A tryptophan, set in a loop beside a phenylalanine and an arginine, is the most distinctive residue of this site on a bacterial Tyr recombinase domain-containing protein. The binder was a nanobody, numbered here sequentially, like the target. All structures and effects on binding were computed, not measured, and may be mistaken.

Target sequence: MPKVDRNGQAAVLQVDDLDRVFAQLPQPHRLIFQIAYYTAARIGEVVQLQAEDVLKSHLVYRAQNTKTKRTREVAIAPPLRKLLDQAQLPRSGYLFPGRFGWHLTTRACDKALREAVDYLGIRGVSTHSFRRSLLTYLHFEKGHSLRTLQQITQHQDIGNLAKYLEVGKLEADEALRSAWE

Starting nanobody: QVQLVESGGGVVQPGRSLRLSCAASGSISNIKAMGWYRQAPGKQRELVASINIVFGPINYADSVKGRFTISRDNSKNTMYLQMNSLKPEDTAVYYCYAFEAVYDDDLDETEYDYWGQGTQVTVSS

## Round 1: P57→E and F99→W

The binder's P57, in CDR2, had no steady contact, while its F99, in CDR3, lay against target R99, F100 and W102. Together, P57→E and F99→W were predicted to strengthen binding, and both were kept. E57 only grazed the target; W99 met target F100, W102 and T105. The larger ring may have helped, but neither substitution was tested alone.

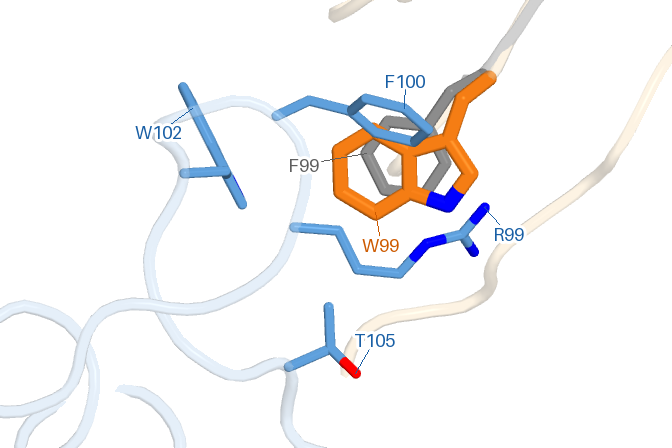
F99→W near target R99, F100, W102 and T105, with the old side chain gray, the new one orange and target residues blue. Each close-up shows one of several predicted models, with close polar atoms joined by dashes; the text counts only contacts that most of the models share.

## Round 2: E111→R

E111→R reversed the charge of a CDR3 residue hydrogen-bonded to target T105. Computed binding went down. The arginine reached the backbone of target H103 but sat close to target R99, so repulsion was a likely cost.

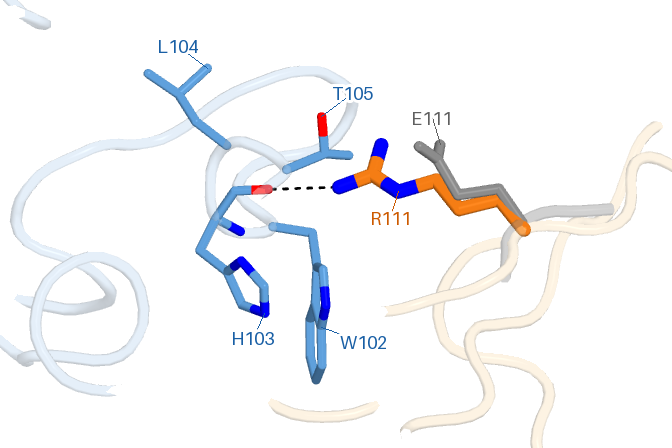
E111→R beside target W102, H103, L104 and T105.

## Round 3: D106→L

In CDR3, D106→L replaced an aspartate that formed a salt bridge with target K67. The modelled interface deteriorated sharply. The variant could not be placed reliably, probably because leucine, though similar in size, offers the lysine no countercharge.

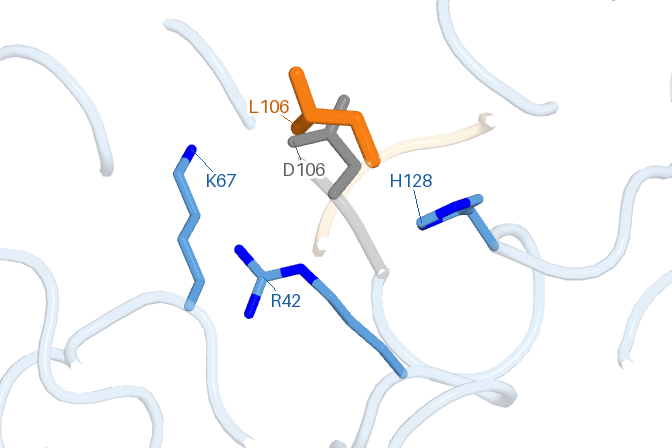
D106→L with target R42, K67 and H128.

## Round 4: E111→S

E111→S put a short, neutral side chain where the binder's glutamate bonded to target T105. This was predicted to weaken binding. Serine found no lasting partner, suggesting that the position needed glutamate's reach, its charge or both.

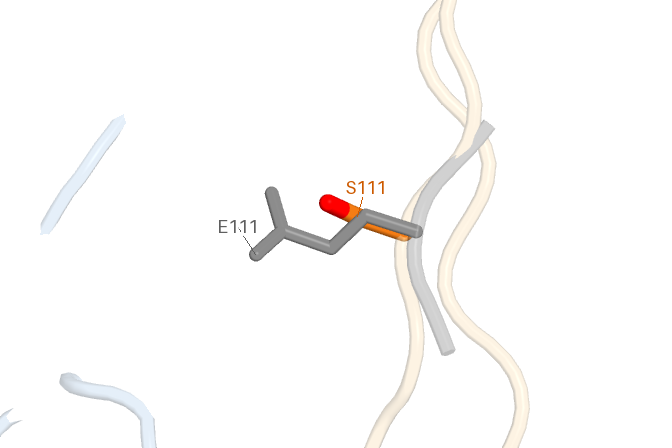
E111→S, with no target residue near enough to draw.

## Round 5: D105→E

The binder's D105, in CDR3, only brushed target K67, and D105→E lengthened it by one carbon. Computed binding fell below that of the running best. No dependable pose emerged, and so faint an original contact does not explain the loss.

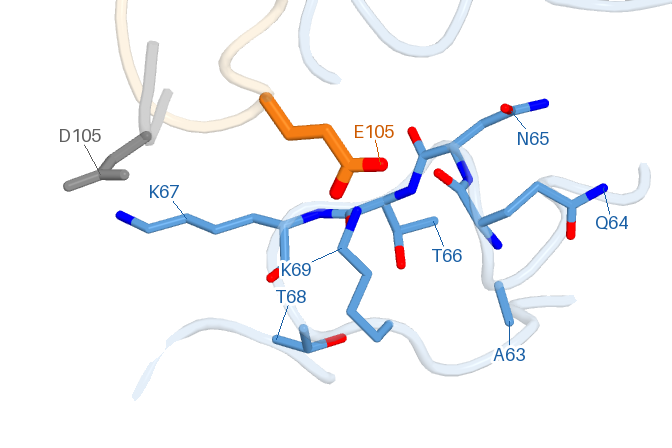
D105→E, overlaid on the earlier pose, beside target residues A63 to K69.

## Round 6: Y103→G

Y103→G removed a CDR3 side chain that rested on target Q48 and H103 and hydrogen-bonded to the latter. Predicted binding weakened greatly. The binder's placement became uncertain, plausibly because glycine both gave up the packing and loosened the loop.

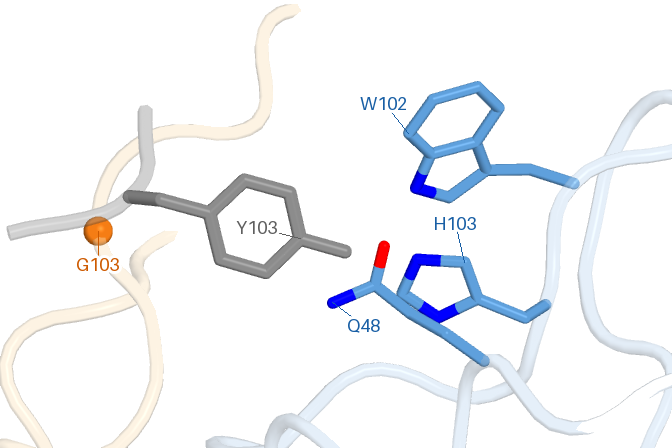
Y103→G with target Q48, W102 and H103.

## Round 7: Y103→F

Y103→F took only the hydroxyl from the same tyrosine, next to target Q48 and H103. The modelled interface improved, and this became the running best. The phenylalanine lay against target W102 and H103, and binder K32 and N52 gained contacts with that tryptophan, although binder L107 lost some packing. The ring, rather than its hydroxyl, appeared to be the useful part.

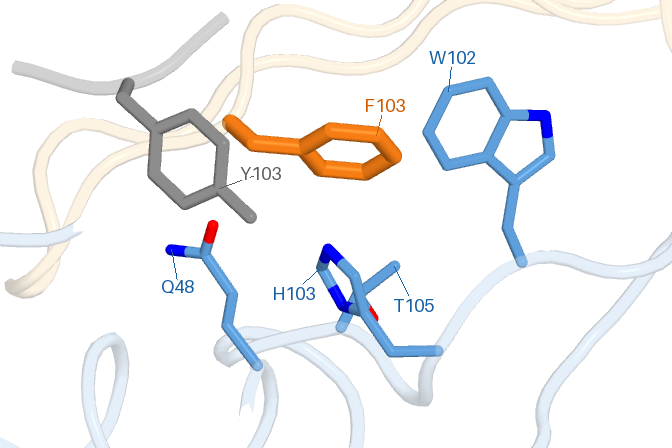
Y103→F among target Q48, W102, H103 and T105.

## Round 8: D113→E

D113→E extended the CDR3 acid that paired with target R99. Computed binding went up, and the substitution was carried forward. The salt bridge persisted, while binder F103 traded target W102 for Q48 and binder L107 picked up target R42 and G44. The longer side chain may have let CDR3 settle differently, even at the cost of backbone hydrogen bonds from binder D105.

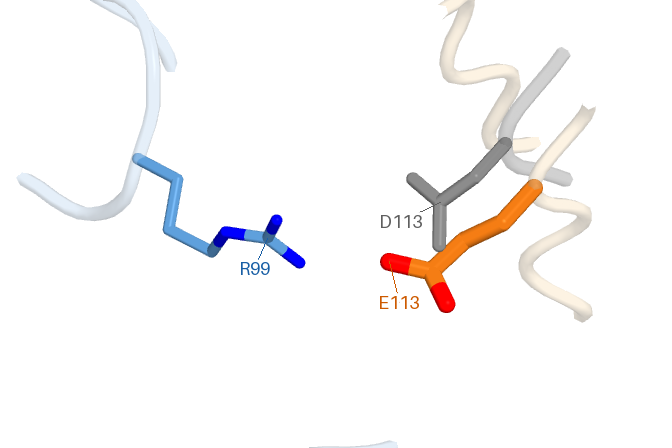
D113→E beside target R99.

## Round 9: F55→S

In CDR2, F55 leaned on target W102, and F55→S exchanged its ring for a small polar group. The substitution was predicted to strengthen binding and joined the running best. Serine made no steady contact, so the contacts do not explain the gain. The ring may have been dispensable because other binder residues already covered the tryptophan.

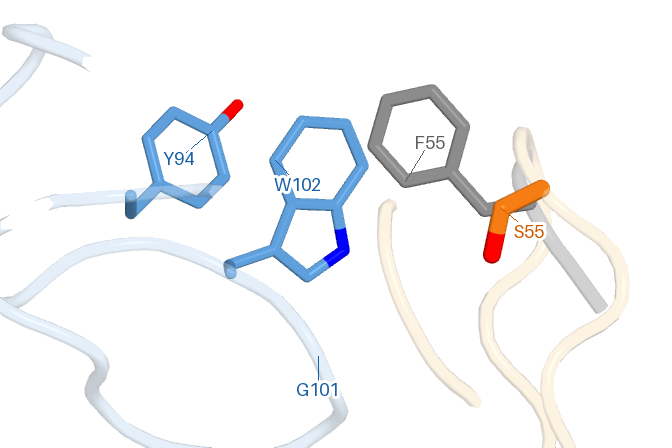
F55→S with target Y94, G101 and W102.

## Round 10: E111→Y

The binder's E111 now touched target R107 as well as T105, and E111→Y made it aromatic. Computed binding dropped steeply, leaving no trustworthy pose. Taken with the arginine and serine results, this suggested that an acid suits a position near target R99 and R107.

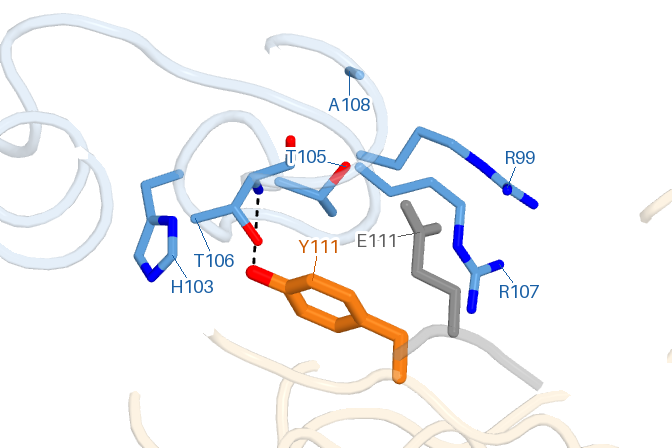
E111→Y amid target R99, H103, T105 and R107.

## Round 11: S50→G

S50→G stripped the side chain from a CDR2 serine that sat against target F100. The modelled interface deteriorated badly. Glycine scarcely reached that ring, the pose shifted, binder W99 also lost target F100, and binder D106 lost its salt bridge. The small serine probably helped seat the whole binder.

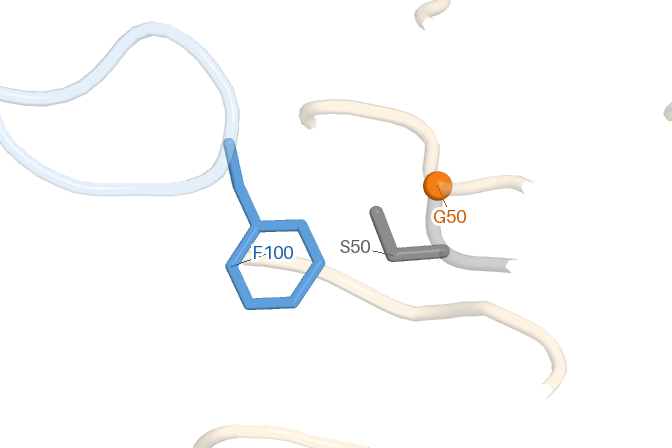
S50→G next to target F100.

## Round 12: D106→Y

D106→Y placed a bulky ring where the binder's aspartate paired with target K67. A large fall in computed binding followed. The tyrosine merely skimmed target T106 and H128, and the binder moved, bringing its D105 near the like-charged target E45. As with leucine, the missing salt bridge was the likely cause.

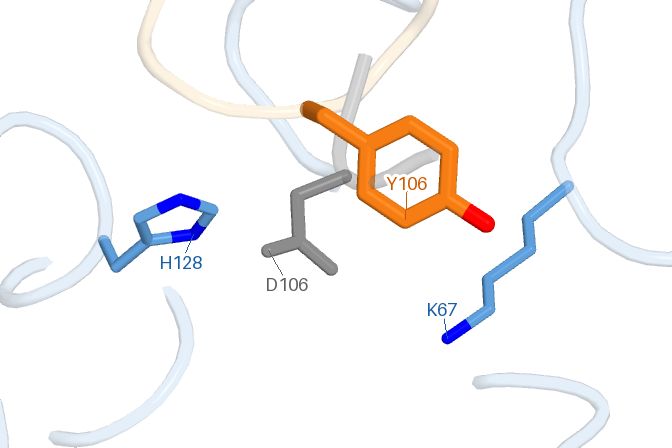
D106→Y with target K67 and H128.

## Round 13: F103→Y

F103→Y restored the hydroxyl to a binder ring now nestled against target G44, Q48 and H103. This was predicted to weaken binding severely. Tyrosine regained its hydrogen bond to target H103 but lost the packing. In line with round 7, accommodating the hydroxyl may have kept the ring from its best position.

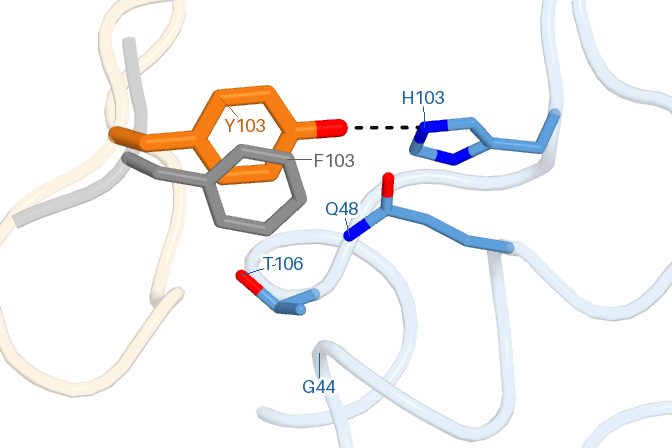
F103→Y among target G44, Q48, H103 and T106.

## Round 14: D105→Q

D105→Q neutralized the binder aspartate that lightly touched target K67. Computed binding was essentially unchanged, and the running best kept aspartate. Glutamine made the same glancing contact, so the charge seemed unnecessary. Since glutamine is about as long as glutamate, length alone was unlikely to explain round 5.

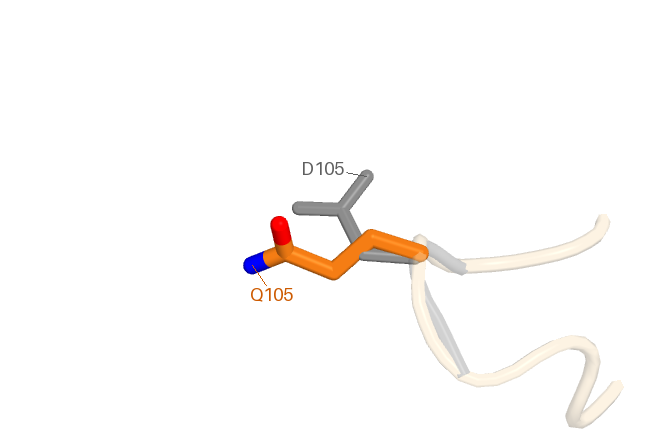
D105→Q, with no target residue within drawing range.

## Round 15: W99→F and D108→Y

W99→F shrank the binder ring that spanned target F100, W102 and T105, while D108→Y replaced a CDR3 acid hydrogen-bonded to target H128. The modelled interface deteriorated greatly, and neither was kept. F99 did not reach target T105, Y108 left target H128 for T106 and D110, and binder K32 and Y37 lost hydrogen bonds. Either substitution, or both, could have been responsible.

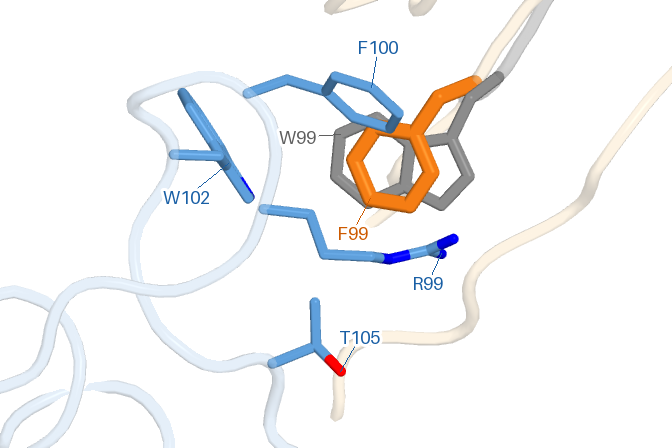
W99→F with target R99, F100, W102 and T105.

## What the predictions favored

The best design overall came from round 9 and carried F55→S, P57→E, F99→W, Y103→F and D113→E. Its predicted binding was far better than that of the starting nanobody, and its interface was modelled with confidence.

Final nanobody: QVQLVESGGGVVQPGRSLRLSCAASGSISNIKAMGWYRQAPGKQRELVASINIVSGEINYADSVKGRFTISRDNSKNTMYLQMNSLKPEDTAVYYCYAWEAVFDDDLDETEYEYWGQGTQVTVSS

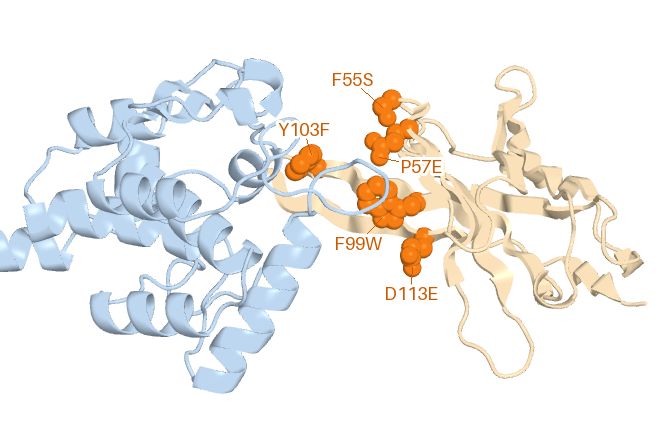
The final complex, with the target pale blue, the binder pale orange and the substituted side chains as orange spheres.

The predictions favored a binder that enclosed the target's aromatic loop. Binder A33, S50 and Y97 met target F100, binder K32, N52 and V54 met target W102, and binder W99 bridged the two, though its own contribution was never isolated. Binder position 103 did best with phenylalanine, a ring without a hydroxyl, whereas position 55 did better with serine than with a ring.

Around this core, the models favored acids facing the target's basic and polar residues: aspartate at binder position 106 for target K67, glutamate at 111 for target T105 and R107, and glutamate at 113 for target R99. Binder L107, D108 and E109 added contacts but were not varied individually.

The predictions argued against glycine at binder positions 50 and 103, tyrosine at 103, uncharged bulk at 106, glutamate at 105, and a positive, short or aromatic side chain at 111.